# Fitting an antibody to a bacterial monooxygenase

This site on an antibiotic biosynthesis monooxygenase from Alphaproteobacteria poses a mixed chemical problem. Charged side chains sit beside nonpolar ones and stretches of exposed backbone, so an antibody Fv must cover greasy surface without stranding polar groups. All structures and outcomes here are computed predictions, not laboratory measurements.

Target sequence: MTAIGIIATLRVQPGKEEAFEGVFAELAAAVNANEAGNSFYKLFRTEAAGVYKVMECYDNEAAVEAHRASEHFRSLGAKLGPCLAGAPEIEKLTGA

Starting Fv: VH: EVQLVQSGAEVKKPGSSVKVSCKASGYTFSDSVISWVRQAPGQGLEWMGEIWILFGTTYYAQKFQGRVTITADESTSTAYMELSSLRSEDTAVYYCARGDFDELYVDYWGQGTLVTVSS VL: NFMLTQPHSVSESPGKTVTISCTRSSGSIGSNDLQWYQQRPGSAPTTVIYRGSNRFSGVPDRFSGSIDSSSNSASLTISGLKTEDEADYYCQSKDSILSVHVFGGGTKLTVL

Folding the sequences together gives this model.
Amino acid sequence: MTAIGIIATLRVQPGKEEAFEGVFAELAAAVNANEAGNSFYKLFRTEAAGVYKVMECYDNEAAVEAHRASEHFRSLGAKLGPCLAGAPEIEKLTGA
Amino acid sequence: EVQLVQSGAEVKKPGSSVKVSCKASGYTFSDSVISWVRQAPGQGLEWMGEIWILFGTTYYAQKFQGRVTITADESTSTAYMELSSLRSEDTAVYYCARGDFDELYVDYWGQGTLVTVSS
Amino acid sequence: NFMLTQPHSVSESPGKTVTISCTRSSGSIGSNDLQWYQQRPGSAPTTVIYRGSNRFSGVPDRFSGSIDSSSNSASLTISGLKTEDEADYYCQSKDSILSVHVFGGGTKLTVL
Repeated sequence: MTAIGIIATLRVQPGKEEAFEGVFAELAAAVNANEAGNSFYKLFRTEAAGVYKVMECYDNEAAVEAHRASEHFRSLGAKLGPCLAGAPEIEKLTGA
Repeated sequence: EVQLVQSGAEVKKPGSSVKVSCKASGYTFSDSVISWVRQAPGQGLEWMGEIWILFGTTYYAQKFQGRVTITADESTSTAYMELSSLRSEDTAVYYCARGDFDELYVDYWGQGTLVTVSS
Repeated sequence: NFMLTQPHSVSESPGKTVTISCTRSSGSIGSNDLQWYQQRPGSAPTTVIYRGSNRFSGVPDRFSGSIDSSSNSASLTISGLKTEDEADYYCQSKDSILSVHVFGGGTKLTVL
């Protein structure tokens, strides 16, 4: 089974950074507690104000699918949408 | 099997609106992005906008901002595109297409809906 | 705010190889957001290549995609051309600043 890496770039509306970070912290905690197939799930600030990177690592494609189907991703993810200034940019990577 | 089935062809008058439906099946609807792409007769593909179903958020090409509204009904697994203030240059085939939430590209296309705007 | 430029048409004989180019006008072309679609006359488009070089399910391995950073372009290469390959081909990428998708103008492939 080949590991799957995901890097998401999220652009957040000015003034919504604190709310966004708070919701993301809840989501990351739920992923870490409930997704055995996920080995890394963290939010990073970039040098550009309001621009964040999410770095994720999964055991396989089935683990990615389980993440997307999870109740915590659906409910908390829906709260992240209103904070965004543009569509997410997703980069999907195959483990070496 | 993933399928996107669109509503039938429509003939509209200038100044009116059209709403095209796109019913999805064969996958979990909320895991997707539904894009709308049009093609005028003899012309190339033109992206209009998209809806990220999980987030409930929409993004539109600036050309269509203010005239296009993209919505979704999760209970029926159906996306909609409404284009208002129709003009003759809006005559085109309108496609819906599914994007995988993780993949940045569209993978399945609807059959297309011809909208003819004539005076 | 970039354009993707494709030749208007290309032609080649059955059994031969053709390459269709897609040149990005500004910003660096990257494989992770570069796709190719095929559209036969009277039909909806179908996905051929995603993320620069990955073949979509059911696409023959005689179709391949590549990126050339030095010319800021992508290429779709079709070897062993068949008459069924006659179609319009579109490249597509995302403008990350504007959060919009950009299609190339399309290339009509004729198999003579």

Numbering is sequential along each chain. Antibody residues are marked heavy-chain or light-chain, and the starting Fv is the current lead until a variant surpasses it.

## CDR-H2 and the helix-loop surface

Trial 1 pairs heavy-chain Y59I and L104R, and predicted binding is about tied with the current lead. In CDR-H2, the tyrosine lies against target G86 and A87 and hydrogen-bonds to the G86 backbone, whereas isoleucine touches only A87. In CDR-H3, the leucine rests on target I90, which arginine merely brushes. Heavy-chain W52 gains contact with that residue, perhaps offsetting the losses. Neither replacement is kept.

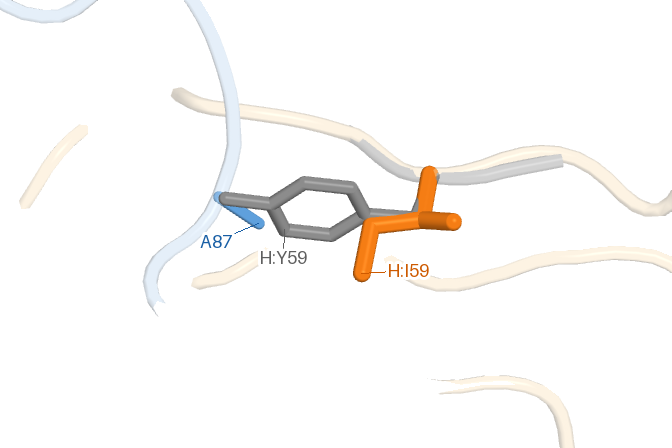
Heavy-chain Y59I beside target A87, with the old binder laid onto the new pose; close-ups show the old side chain gray, the new one orange and target residues blue. Dashes in these pictures mark polar contacts in a single prediction; the text goes by what most predictions agree on, which may be fewer bonds.

In trial 2, carrying heavy-chain L54Y and F55N, the modelled complex appears far less stable than the current lead. The leucine covers target F73 and R74, while the phenylalanine spreads over target G77, G81, L84 and P88. Glycines leave a helix face open to a flat ring, so losing that ring may be costly. However, the variant cannot be placed reliably, and either replacement could be responsible.

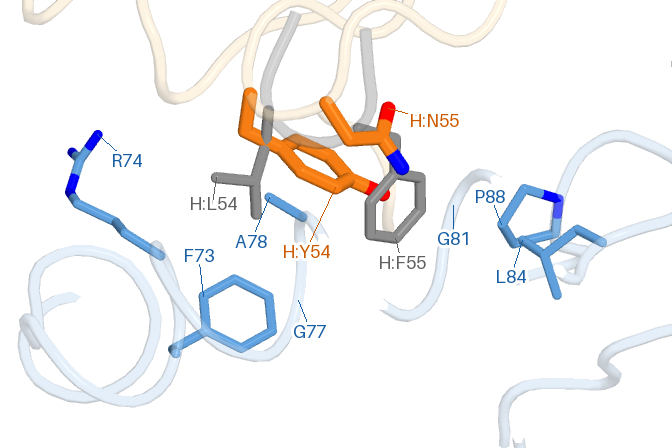
Heavy-chain L54Y and F55N, laid onto the earlier pose, near target F73, R74, G77 and G81.

Following heavy-chain W52L and F55I in trial 3, the complex is predicted to be much less stable. The pair removes both the tryptophan against target A87 and P88 and the neighboring phenylalanine, and no dependable binding geometry emerges. Both new residues are hydrophobic, which suggests that greasiness alone cannot stand in for the shape of these rings.

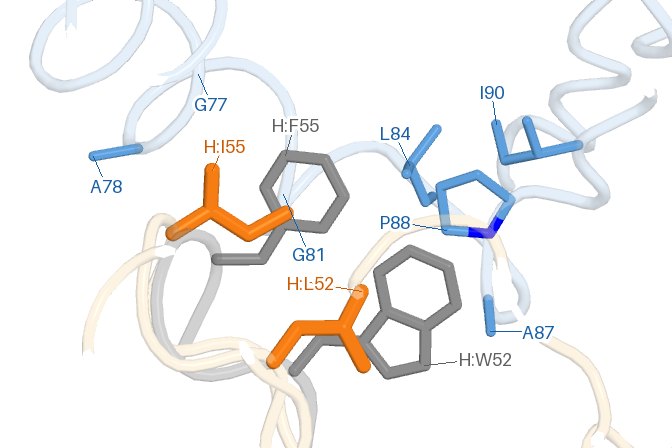
Heavy-chain W52L and F55I with target G77, G81, A87 and P88.

## The light-chain edge and CDR-H3

Under light-chain R51Y and S96D in trial 4, predicted affinity drops sharply. In the current lead, the CDR-L2 arginine only grazes target K92, and the CDR-L3 serine sits against target E89. Repulsion between aspartate and that glutamate is conceivable, but the variant's position is too uncertain to assign a cause.

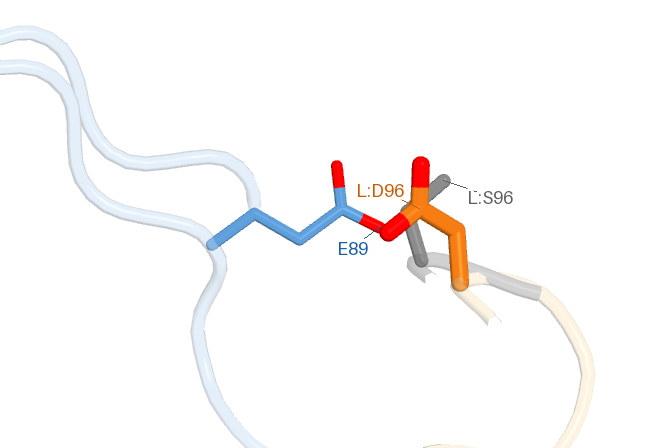
Light-chain S96D next to target E89.

Trial 5 sets heavy-chain F101I and light-chain N54K against the current lead, and computed binding comes out roughly even. The CDR-H3 phenylalanine touches target R68 and F73, while isoleucine retains only R68. The light-chain position has no consistent contact before or after. The ring seems dispensable here, though the lead stays unchanged.

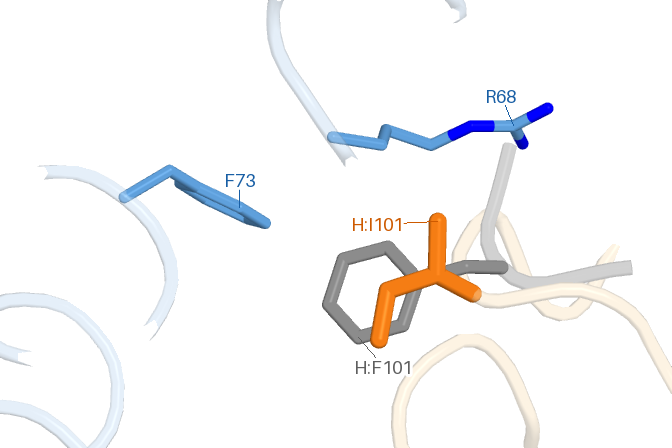
Heavy-chain F101I beside target R68 and F73.

With heavy-chain D102E in trial 6, the modelled complex appears about as stable as the current lead. The aspartate forms a salt bridge with target R68. Glutamate, one methylene longer, pairs with target K92 instead and leans on I90. This looks like an even exchange of ionic partners, and aspartate stays.

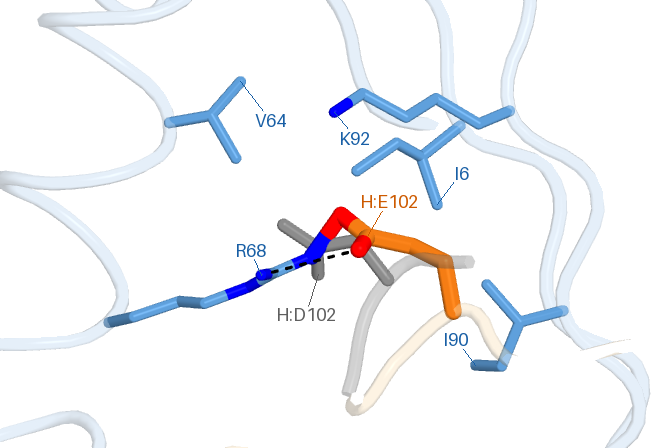
Heavy-chain D102E among target R68, I90 and K92.

## Along CDR-H2

Following heavy-chain E50I in trial 7, the predicted complex is far less stable. This glutamate at the base of CDR-H2 hardly reaches target A87, and the variant has no trustworthy placement, so direct contacts do not explain the loss. The acid may help organize the antibody's own loops.

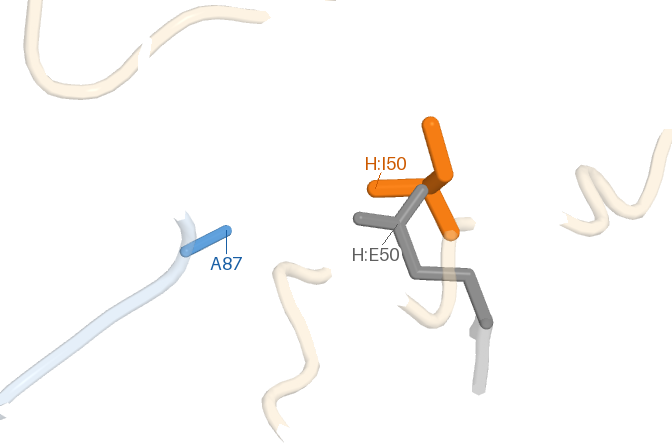
Heavy-chain E50I near target A87.

Under heavy-chain F55T and T57Q in trial 8, expected affinity falls steeply. Both original side chains cover target G81, with the phenylalanine extending to L84 and P88. The variant's orientation is unresolved. A small threonine probably covers less of this patch than the ring does, though the longer glutamine may also interfere.

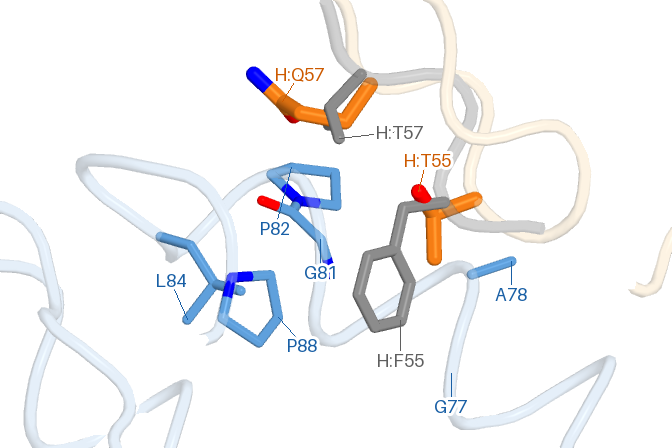
Heavy-chain F55T and T57Q with target G77, G81, L84 and P88.

## CDR-H3 and its neighbors

Trial 9 compares heavy-chain L104V plus light-chain S96E with the current lead, and predicted binding is essentially a draw. Valine loses the leucine's hold on target I90, but heavy-chain D102 now touches that residue and light-chain R51 hydrogen-bonds to its backbone. The new glutamate remains against target E89, so an acid can be tolerated here, which weakens simple repulsion as an account of trial 4. The pair is not retained.

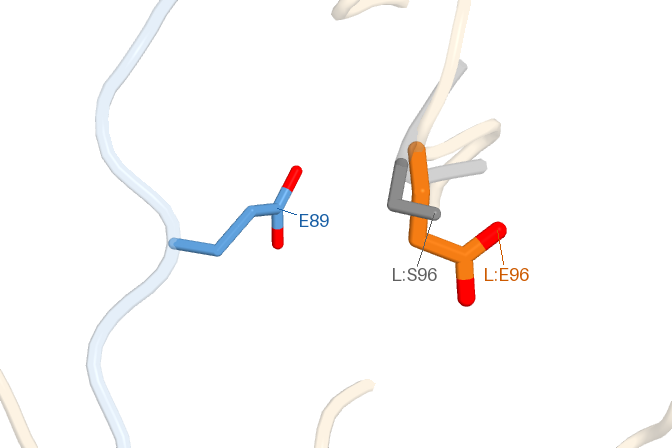
Light-chain S96E beside target E89.

Carrying heavy-chain F101M and L104Q in trial 10, the computed complex appears more stable than the current lead. Methionine keeps the phenylalanine's contact with target F73 but releases R68. Glutamine rests on target I90 as leucine does, and light-chain S96 gains a hydrogen bond to target E89. A flexible nonpolar chain may suit the helix, and an amide the partly polar strand, but their contributions cannot be separated. This variant becomes the current lead.

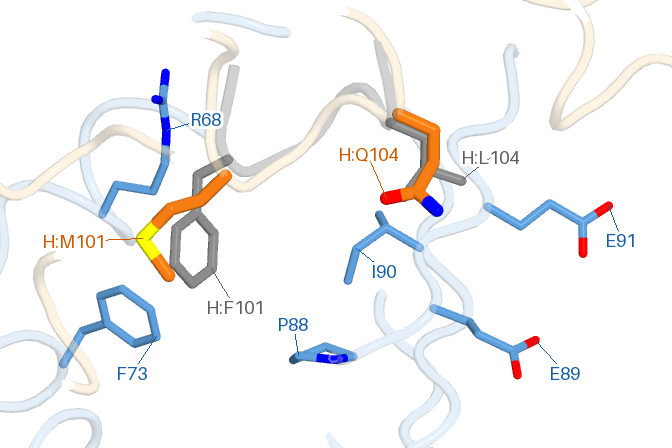
Heavy-chain F101M and L104Q with target R68, F73, E89 and I90.

Following heavy-chain F55H and D102N in trial 11, the complex is computed to be much less stable. Histidine offers a smaller, more polar ring to the patch around target G77 and G81, and asparagine lacks the charge that pairs with target R68. Either loss could matter, and no reliable arrangement is available to distinguish them.

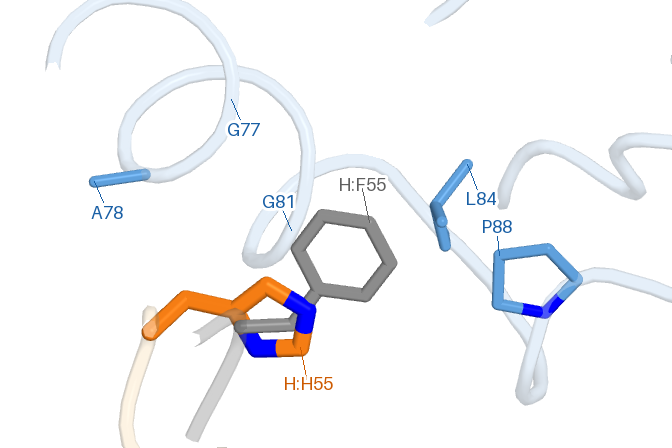
Heavy-chain F55H near target G77, G81, L84 and P88.

Under heavy-chain D102P in trial 12, predicted affinity goes down by a wide margin. Proline still touches target R68 but cannot form the salt bridge. Heavy-chain D31 also loses its salt bridge to target R74, and light-chain N32 its hydrogen bond to the target I90 backbone. Such scattered losses suggest that proline's constrained backbone changes how the antibody sits.

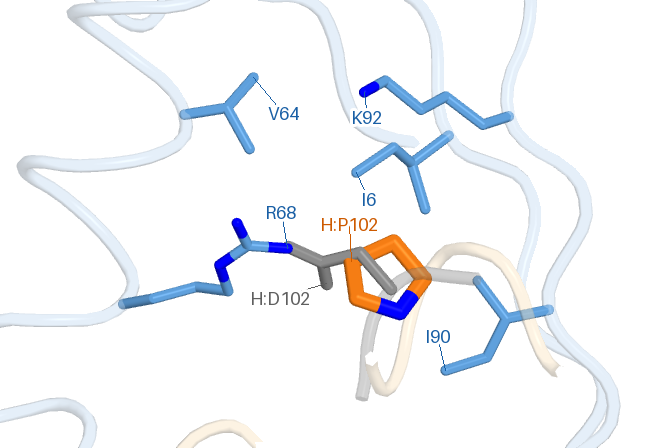
Heavy-chain D102P among target I6, R68 and I90.

## Where CDR-H2 and the third loops meet the target

Trial 13 weighs heavy-chain W52Y and light-chain I97W against the current lead, and the lead has the advantage in predicted binding. Tyrosine preserves contact with target A87 and P88. The new tryptophan lies against target R11, which isoleucine only skims, and adds a hydrogen bond through its backbone. However, heavy-chain F55 loses target L84 and P88, and heavy-chain T57 loses target G81. Looser CDR-H2 packing may outweigh the light-chain gains.

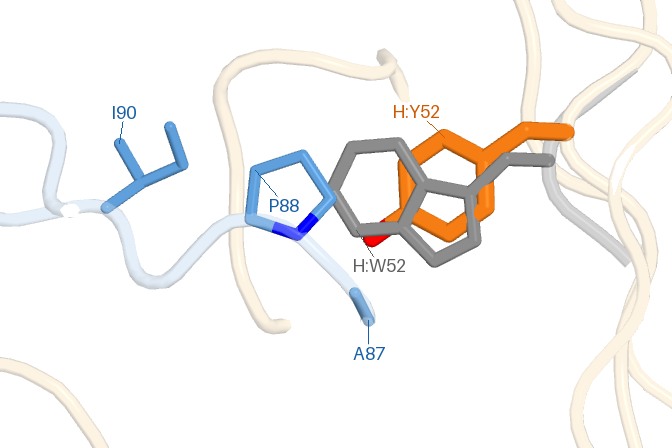
Heavy-chain W52Y beside target A87, P88 and I90.

With heavy-chain F55Q and D102W in trial 14, the modelled complex appears roughly as stable as the current lead. Of the phenylalanine's partners, glutamine keeps only target G81. Tryptophan gives up the aspartate's salt bridge but spans target I6, H67, R68 and F73, while heavy-chain D31 takes over pairing with R68. Gains at one position plausibly balance losses at the other, and neither replacement is carried forward.

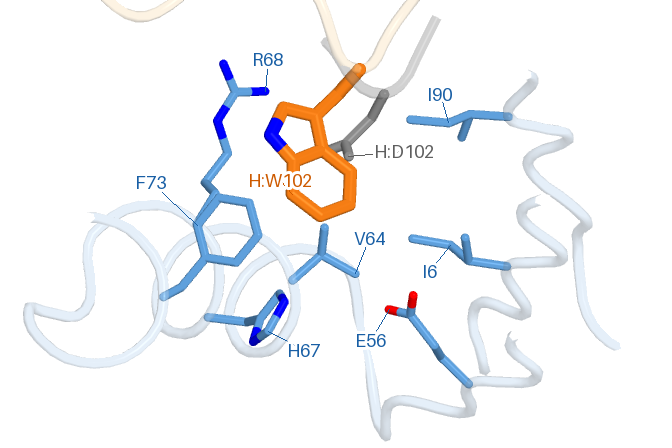
Heavy-chain D102W with target I6, H67, R68 and F73.

Following heavy-chain F55N and D100N in trial 15, the predicted complex is far less stable. In CDR-H2, asparagine touches only target A78 in place of the ring's broad footprint, and heavy-chain T57 slips off target G81. In CDR-H3, the other asparagine loses the salt bridge to target R68 and finds no lasting partner. Nothing appears to compensate for the lost packing.

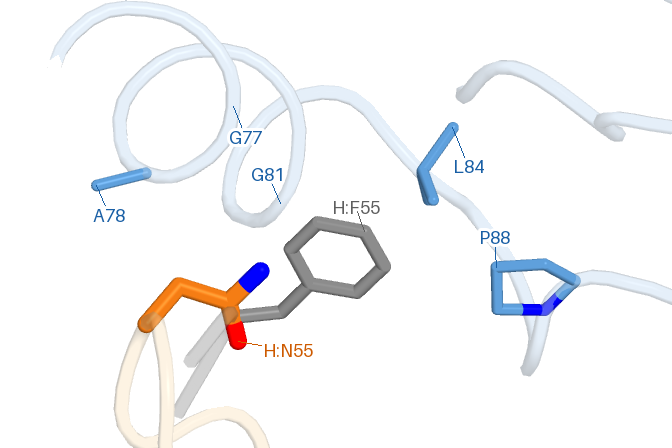
Heavy-chain F55N near target G77, A78 and G81.

Under light-chain K94Y in trial 16, computed affinity goes down. This CDR-L3 lysine donates a hydrogen bond to the backbone of target P88, whereas tyrosine makes only glancing contact with A87 and P88. The bond from light-chain N32 to the target I90 backbone also disappears. A slender, flexible donor probably reaches the carbonyl more easily than a rigid ring can.

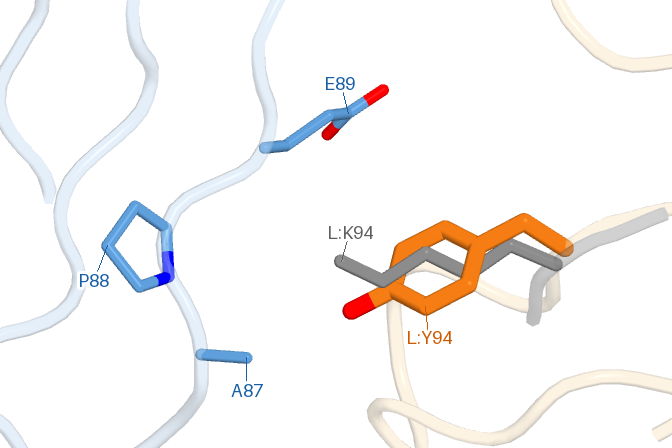
Light-chain K94Y beside target A87, P88 and E89.

## The target helices and adjoining strands

Trial 17 matches heavy-chain L54I and light-chain G30R against the current lead, and predicted binding favors the variant. Isoleucine keeps the leucine's contacts with target F73 and R74 and adds a backbone-to-backbone hydrogen bond with A78. Heavy-chain F55 reaches target L80, while heavy-chain D31 trades its salt bridge with target R74 for contact with R68. The β-branched isoleucine may seat CDR-H2 more snugly. The light-chain position has no persistent target contact either way, but an indirect contribution remains possible. Both replacements join the current lead.

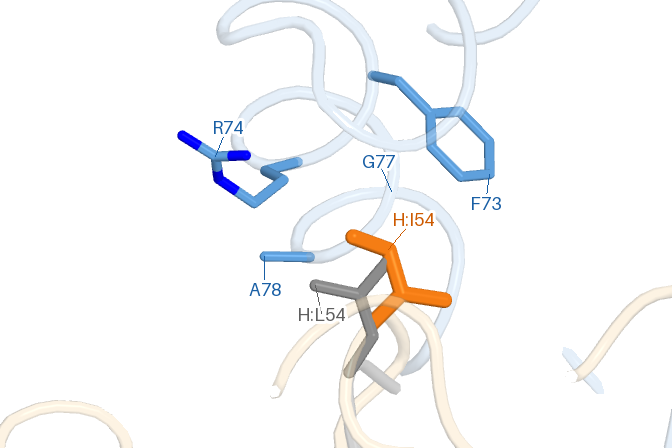
Heavy-chain L54I with target F73, R74, G77 and A78.

Carrying heavy-chain D102L in trial 18, the modelled complex appears more stable than the current lead. Leucine exchanges the salt bridge to target R68 for packing against I6, R68 and I90, and heavy-chain W52 also reaches target I90. The gain comes even though heavy-chain D31 approaches the like-charged target E65 and some light-chain contacts with the strand lapse. The target's isoleucines and the arginine's hydrocarbon stem seem to form a nonpolar niche that leucine fills well. The replacement is kept.

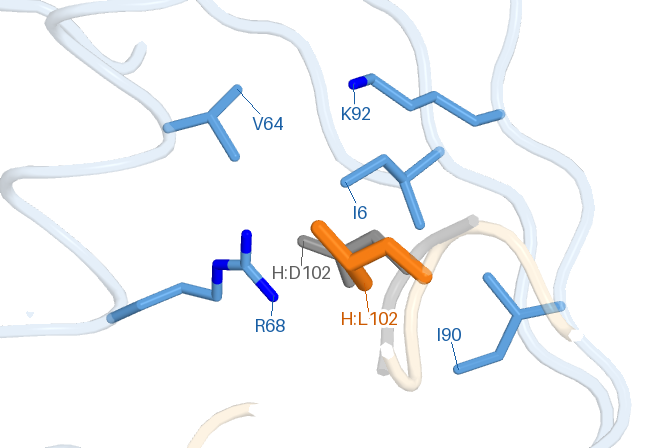
Heavy-chain D102L among target I6, R68 and I90.

## The whole interface

The best design carries heavy-chain L54I, F101M, D102L and L104Q with light-chain G30R, and is predicted to bind far better than the starting Fv.

Final Fv: VH: EVQLVQSGAEVKKPGSSVKVSCKASGYTFSDSVISWVRQAPGQGLEWMGEIWIIFGTTYYAQKFQGRVTITADESTSTAYMELSSLRSEDTAVYYCARGDMLEQYVDYWGQGTLVTVSS VL: NFMLTQPHSVSESPGKTVTISCTRSSGSIRSNDLQWYQQRPGSAPTTVIYRGSNRFSGVPDRFSGSIDSSSNSASLTISGLKTEDEADYYCQSKDSILSVHVFGGGTKLTVL

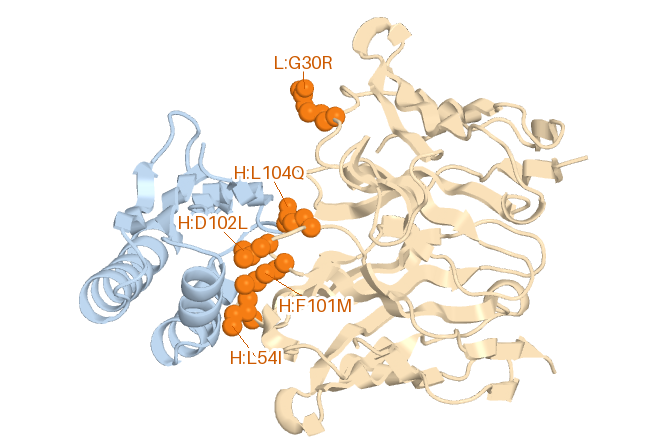
The final complex, with the target pale blue, the antibody pale orange and side chains that differ from the start as orange spheres.

In this confidently modelled interface, CDR-H2 and CDR-H3 supply most of the packing. The predictions favor broad aromatic side chains in CDR-H2, with heavy-chain F55 over target G77, G81, L84 and P88, and heavy-chain W52 against target A87, P88 and I90. Nonpolar heavy-chain I54 and M101 share target F73, although each arrives with another replacement. The only isolated gain is leucine at heavy-chain 102, against target I6, R68 and I90.

Around that core, the favored design supplies polar partners. Heavy-chain D31 and D100 pair with target R68, and heavy-chain E103 with target K92. Heavy-chain Q104 hydrogen-bonds to the backbone of target P88 and I90, while CDR-L3 bonds to target R11, A87 and E89.

The predictions argue against proline at heavy-chain 102, isoleucine in place of heavy-chain E50 and tyrosine in place of light-chain K94. They also discourage giving up heavy-chain F55. It is never replaced alone, but every variant lacking it fares far worse, except the one that adds a large aromatic contact in CDR-H3.